# Mutating a minibinder against a Nocardioides thioredoxin family protein

The binder covers a strand, a neighbouring helix and nearby loops on its target, a thioredoxin family protein from Nocardioides. All structures here are computed, and changes in binding come from a model's rating of each variant's interface, not from measurement.

Target sequence: MTLGLVRPTTDDDFTDVVLGAAGPVLVAFHAGASAPPYVDDLAYDAPWLTCVRLDADRWPRTPAAYRVLRLPTVLVFAGGEPVLTLDGGQPLVTVRRLLDALR

Starting binder, 79 residues: MLFDPEEYEIVEVRLKQDEDGNYYVLEVNGEPGDEVFKDAEELLKYYFKKYPNIKHVRLYHDEDKDEPVYEFIVKKKKN

Predicted complex (target, then binder):
Amino acid sequence: MTLGLVRPTTDDDFTDVVLGAAGPVLVAFHAGASAPPYVDDLAYDAPWLTCVRLDADRWPRTPAAYRVLRLPTVLVFAGGEPVLTLDGGQPLVTVRRLLDALR
Amino acid sequence: MLFDPEEYEIVEVRLKQDEDGNYYVLEVNGEPGDEVFKDAEELLKYYFKKYPNIKHVRLYHDEDKDEPVYEFIVKKKKN
Repeated sequence: MTLGLVRPTTDDDFTDVVLGAAGPVLVAFHAGASAPPYVDDLAYDAPWLTCVRLDADRWPRTPAAYRVLRLPTVLVFAGGEPVLTLDGGQPLVTVRRLLDALR
Repeated sequence: MLFDPEEYEIVEVRLKQDEDGNYYVLEVNGEPGDEVFKDAEELLKYYFKKYPNIKHVRLYHDEDKDEPVYEFIVKKKKN
């Protein structure tokens, strides 16, 4: 059994897992089998950031609610609001600085 | 993610990064810019000071131009 750093979330548990979290949560909305590989890299390097993935082919209500038009889309939530959209890997100091500023 | 243009404006900052890591502002909303920042942290400090109502940031890379792009989503003020 392998412990994955990027756990799945669904339309049924999104509110508890993402909106109810005490800290920032990265959500990778994806099609197909997995989130983009750079999300795994972020999860590994940033233990302060909760990282989850949502299969938008199975769970369409959450991406629709947040007006996610393209896949993959990576959003970071803080305080129950989406504050950051990422495309590709970004330096962790930049992500942390943005989350502090957008809190 | 879509933002209502009656409530938000977008400040699109197109950049170039040199081999020393400096960021050069090429354009802001299509108009030439001239700022230079030694790193992303200085860039962010500058724009968050300039636009205090930023509510969301989009970071992406323009593949056609090979340019990093920061889009600051700024909530419009009410009277």

Each round mutates the reference, the best binder so far, and is judged against it.

## Round 1: L59K

Q: How does L59K, in the binder's third strand, fare?

A: Predicted affinity decreases sharply. Leucine packs against target L86, Q90 and L98. Lysine keeps the backbone hydrogen bonds to target T85 and D87 and adds a bond to Q90, but loses the packing. A charge probably suits this largely nonpolar spot poorly.

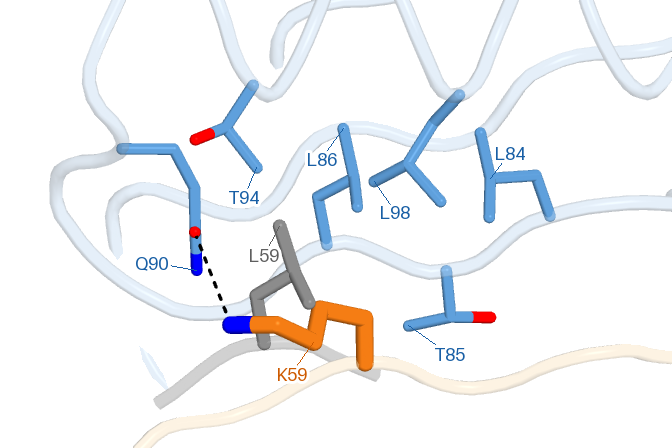
L59K near target L86, Q90 and L98, with the old side chain gray, the new one orange and target residues blue. Throughout, dashed lines are the polar contacts of just the one model drawn; the text follows the consensus of the predictions, so the two can differ.

## Round 2: L59F

Q: What does L59F do at the same position?

A: It brings a large predicted loss. Phenylalanine lies against target Q90 and T94, giving up L86, L98 and the backbone bond to D87. Shape seems to matter as well as hydrophobicity.

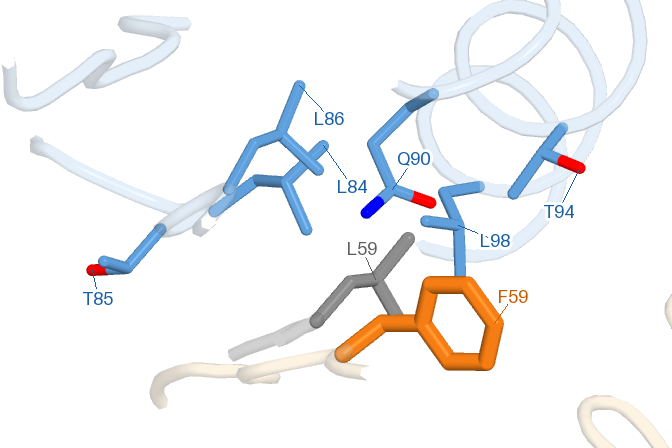
L59F with target L86, Q90, T94 and L98.

## Round 3: K45Q

Q: What follows from K45Q, in the binder's first helix?

A: The score is essentially unchanged. Both side chains only graze target R97, so removing the charge appears to matter little.

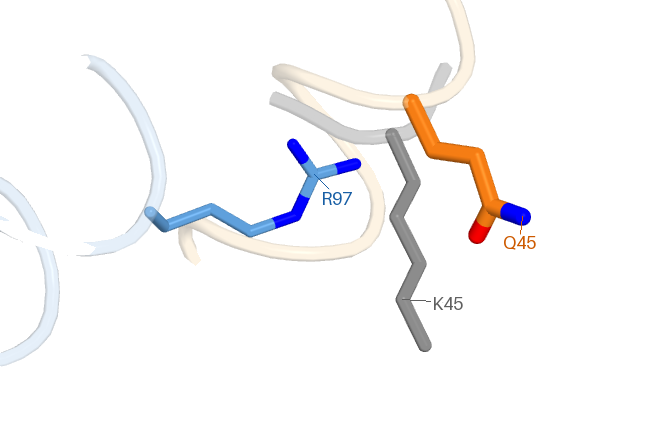
K45Q beside target R97.

## Round 4: K55L+Y60H

Q: How does K55L+Y60H, in the third strand, compare?

A: It is inferior by the score. Leucine loses lysine's faint contact with target L102, while histidine only brushes target D87, where tyrosine packed. Either could be responsible.

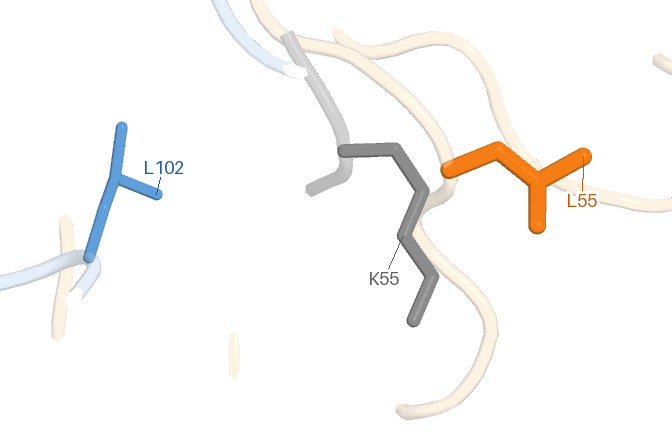
K55L near target L102.

## Round 5: K55S

Q: What happens with K55S alone?

A: The modelled interface deteriorates greatly. Serine still skims target P82 and V83 but not L102. Elsewhere, binder L2 and L44 lose target L69 and R97 respectively, and binder R58 gains a salt bridge to target D87. These modest shifts hardly explain so large a drop.

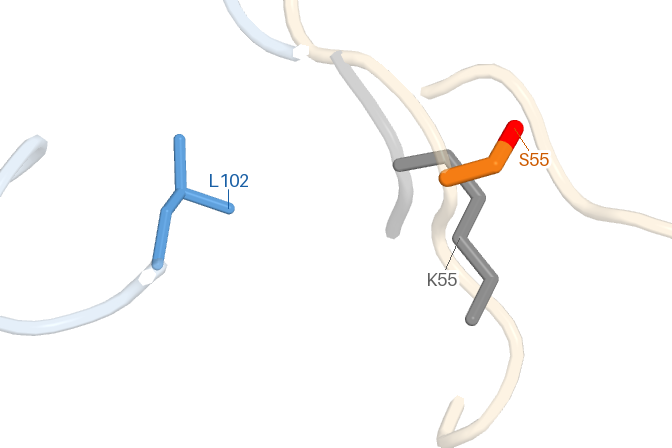
K55S near target L102.

## Round 6: L2F

Q: What is the effect of L2F, in the binder's opening loop?

A: Predicted affinity holds about level. Phenylalanine keeps leucine's contact with target R67 and drops L69, which suggests the latter is dispensable.

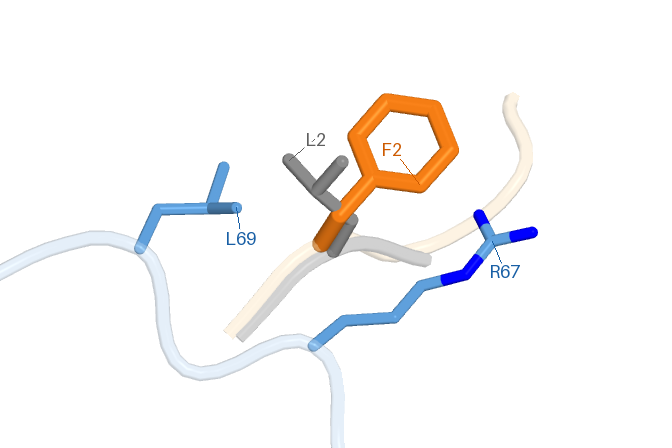
L2F with target R67 and L69.

## Round 7: V57I

Q: How does V57I, adding one carbon in the third strand, turn out?

A: It is far inferior by the score. The backbone bonds to target V83 and T85 persist, but the side chain rests on target L84 instead of L98. There may be little spare room here.

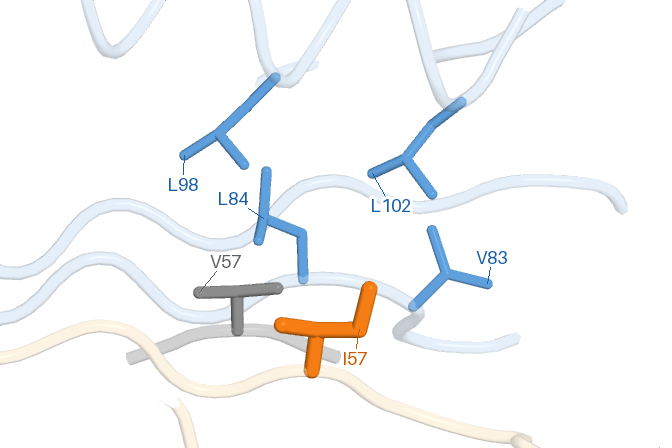
V57I among target V83, L84, L98 and L102.

## Round 8: A40G+R58Y

Q: What comes of A40G+R58Y, spanning helix and strand?

A: A large predicted loss results. Alanine lay at the fringe of target T94 and arginine against target T85, but the variant cannot be placed reliably. Glycine may loosen the helix or tyrosine may fit badly; the pair cannot tell us which.

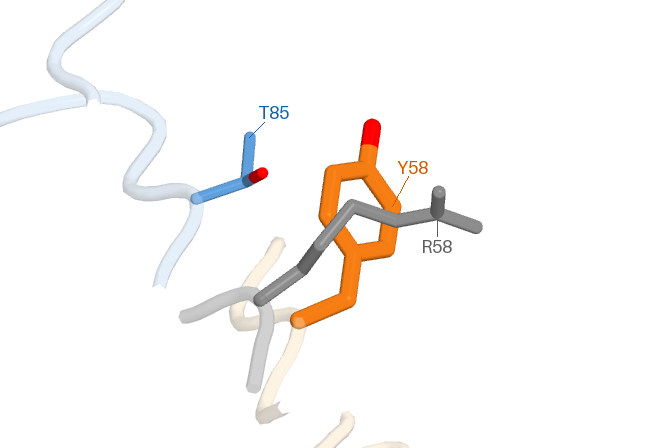
R58Y beside target T85.

## Round 9: H56F

Q: What does H56F, exchanging rings in the third strand, do?

A: Predicted affinity decreases steeply. Histidine packs along target P82, V83 and L84, and hydrogen-bonds to target P82 and T85. Phenylalanine extends the packing to target L75 and T85 but loses those bonds, which probably count for more.

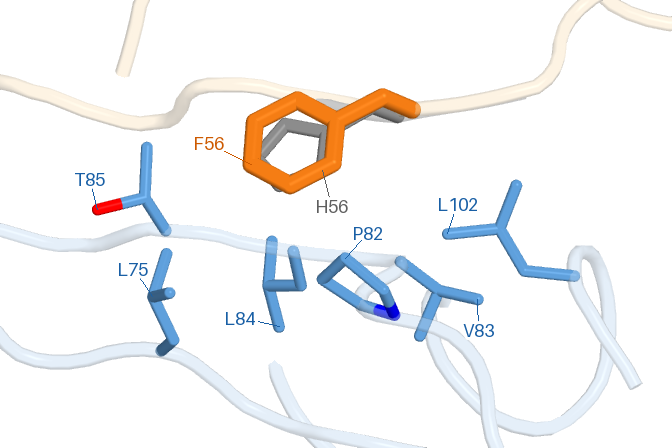
H56F with target L75 and P82 through T85.

## Round 10: L2Y

Q: Where does L2Y leave the design?

A: It roughly ties the reference by the score. Tyrosine retains target R67 and L69 and adds a backbone bond to R67, while binder E41 forms a salt bridge with target R97. Neither addition yields a clear predicted gain.

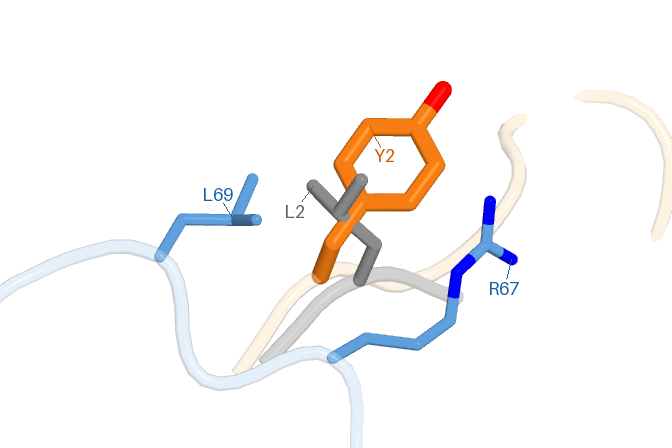
L2Y with target R67 and L69.

## Round 11: R58P

Q: How does R58P, in the middle of the third strand, perform?

A: The modelled interface deteriorates severely. Arginine rested on target T85; with proline, no trustworthy complex emerges. Proline lacks a backbone NH and likely distorts the strand that pairs with the target.

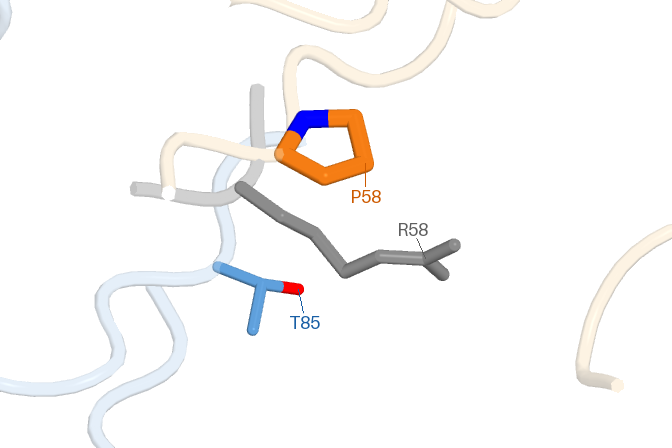
R58P beside target T85.

## Round 12: L44R+K55Y

Q: What is the result of L44R+K55Y, in the first helix and third strand?

A: The pair is much inferior by the score, and its binding position is uncertain. Leucine sat against target R97 and L98, where arginine could bring repulsion and a buried charge. Position 55 is sensitive too, so the cause stays open.

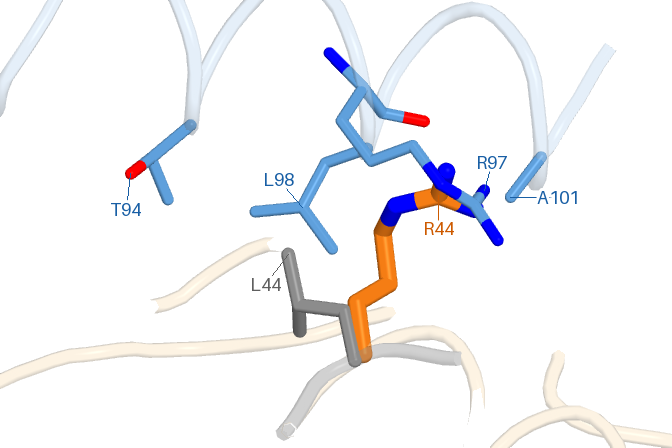
L44R laid onto the earlier design's pose, with target T94, R97, L98 and A101.

## Round 13: L44V

Q: What about L44V at that helix position?

A: Predicted affinity increases, and this variant becomes the reference. Valine keeps target L98 and releases R97. A smaller nonpolar side chain may let the two helices settle together more comfortably, though the contacts alone do not show why.

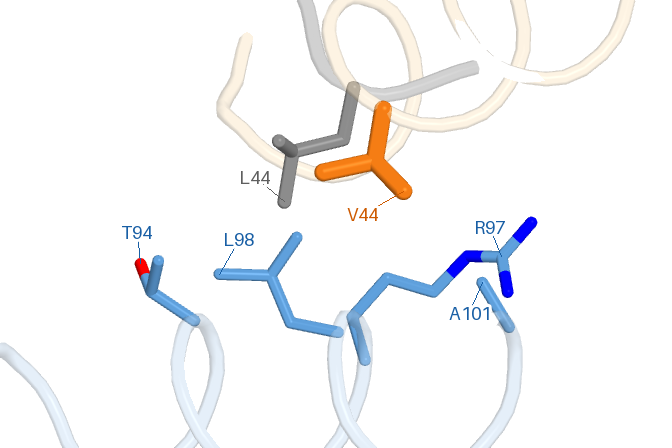
L44V with target T94, R97, L98 and A101.

## Round 14: F48I+K55E

Q: How does F48I+K55E, in helix and strand, compare with the new reference?

A: The modelled interface deteriorates. Phenylalanine packed against target A101 and L102, which isoleucine scarcely reaches. Glutamate loses lysine's light touch on L102, and binder V57 leaves target L98. Thinner packing is a plausible cause, but neither mutation is isolated.

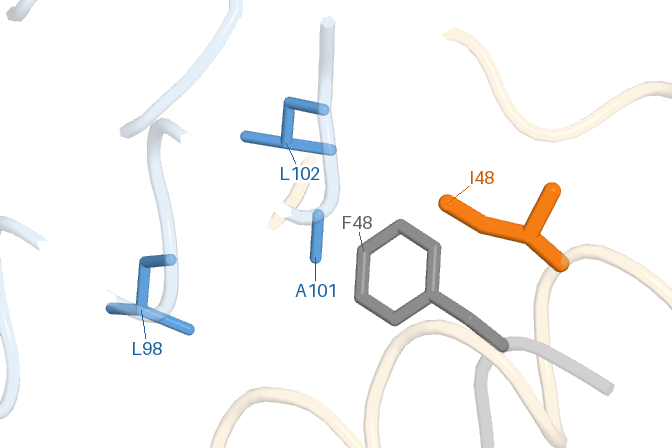
F48I with target L98, A101 and L102.

## Round 15: H56I

Q: What does H56I do in the third strand?

A: It produces a large predicted loss. Histidine's hydrogen bonds vanish, and isoleucine packs only against target V83. Binder M1 also loses target L75, and binder L2 loses target R67 and L69, suggesting the disturbance spreads.

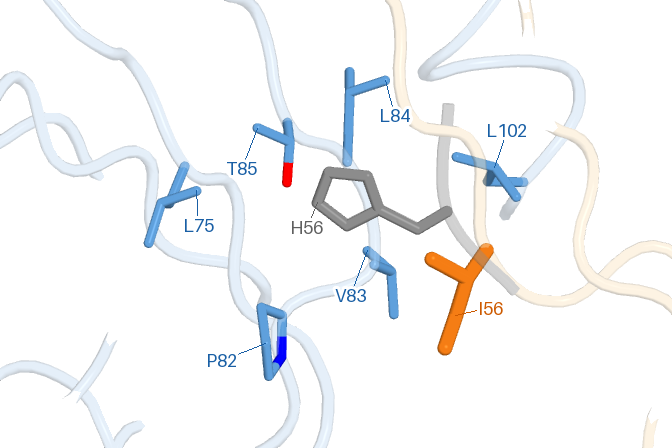
H56I with target L75 and P82 through T85.

## Round 16: L59K+Y70H

Q: How does L59K+Y70H, in the third and fourth strands, fare?

A: Predicted affinity decreases markedly, and the model finds no dependable placement. Leucine had contacted target L86 and Q90, and tyrosine target L98. L59K alone already caused a large predicted loss, so histidine's part is unknown.

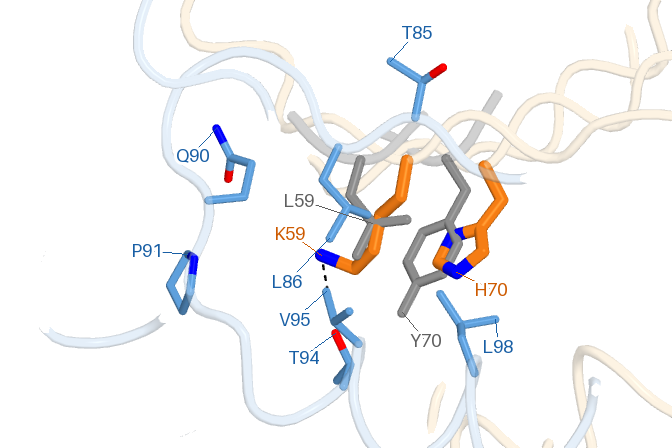
L59K+Y70H near target L86, Q90, T94 and L98.

## Round 17: E41W+K45P

Q: What follows from E41W+K45P, both in the first helix?

A: The modelled interface is about as good as before. Tryptophan takes over glutamate's packing against target R97. Proline also meets R97, where lysine had no lasting target contact. This edge seems tolerant, although the two effects could cancel.

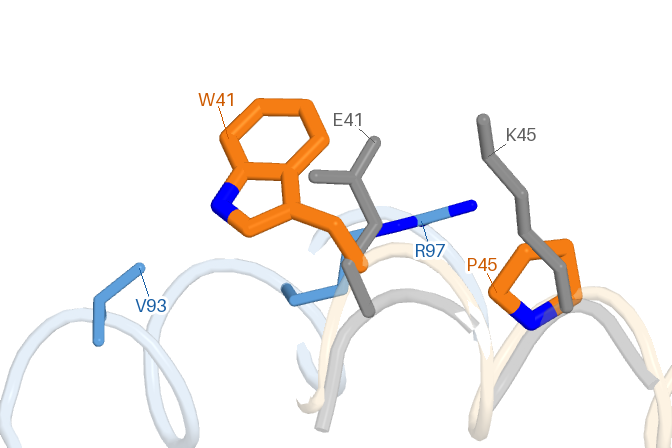
E41W+K45P near target V93 and R97.

## Round 18: H56L

Q: How does H56L turn out in the third strand?

A: It is inferior by the score. Leucine preserves the packing on target P82, V83 and L84 but not the hydrogen bonds. Binder A40 gains target L98 as binder V44 loses it. All three replacements for histidine lack its bonds, the likeliest shared cause of their predicted losses.

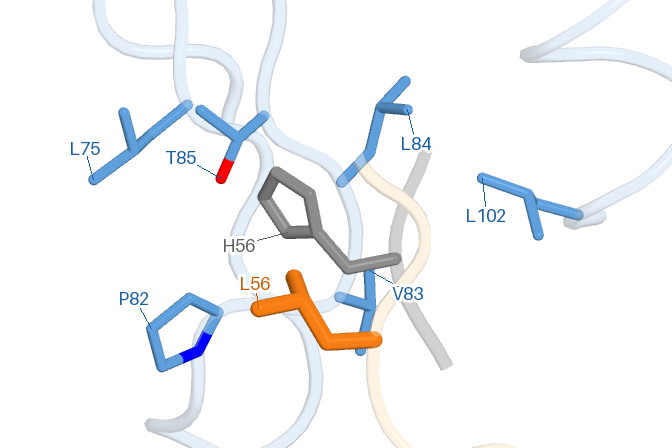
H56L with target L75 and P82 through T85.

## Round 19: L2W+R58I

Q: What does L2W+R58I, in the opening loop and third strand, do?

A: The modelled interface improves, and both mutations are kept. Tryptophan lies against target R67 without leucine's L69 contact, and isoleucine takes arginine's place on target T85. Binder D39 and A40 gain target R97, D39 through a salt bridge, while binder M1, F48 and V57 each shed a contact. Isoleucine's preference for strands may help, but neither mutation can be credited alone.

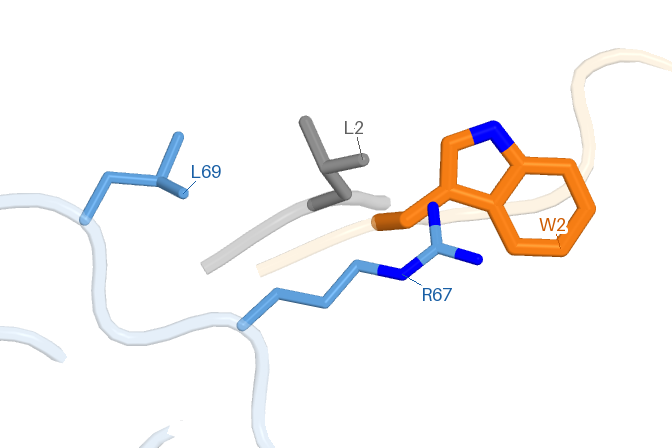
L2W with target R67 and L69.

## The final design

The best design carries L2W+L44V+R58I. It is superior to the start by the score, and its interface is predicted with confidence.

Final sequence: MWFDPEEYEIVEVRLKQDEDGNYYVLEVNGEPGDEVFKDAEELVKYYFKKYPNIKHVILYHDEDKDEPVYEFIVKKKKN

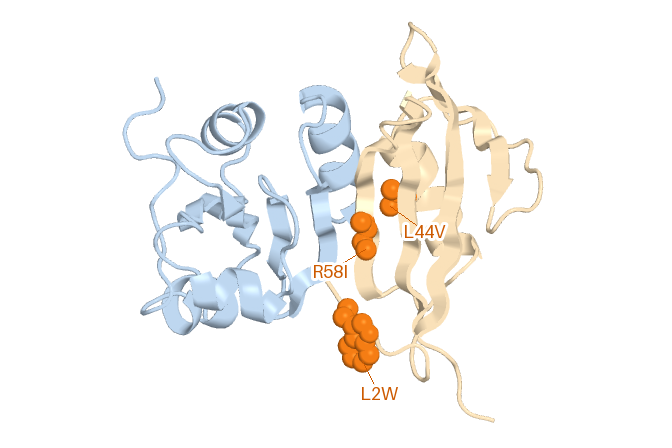
The final complex, with the target pale blue, the binder pale orange and side chains that differ from the start as orange spheres.

## What this target wants

The predictions favor a binder strand whose positions 57 and 59 pair, backbone to backbone, with target V83, T85 and D87. Along it, they favor histidine at 56 for its hydrogen bonds, compact valine at 57, and leucine at 59 against target L86, Q90 and L98. Isoleucine at 58 and tryptophan at 2 are supported only as a pair, though position 2 also tolerates other aromatic rings.

Against the target helix, the predictions favor a small hydrophobe at binder 44. The best design also keeps aromatic F48 on target L102, Y70 on target L98 and Y60 on target D87, none mutated alone, and an acidic D39 beside target R97. Binder positions 41 and 45 appear permissive.

The models argue against purely nonpolar side chains at 56, extra bulk at 57, proline at 58, and lysine or phenylalanine at 59. Lysine at 55 is best left in place: despite its slight contacts, every variant replacing it shows a predicted loss.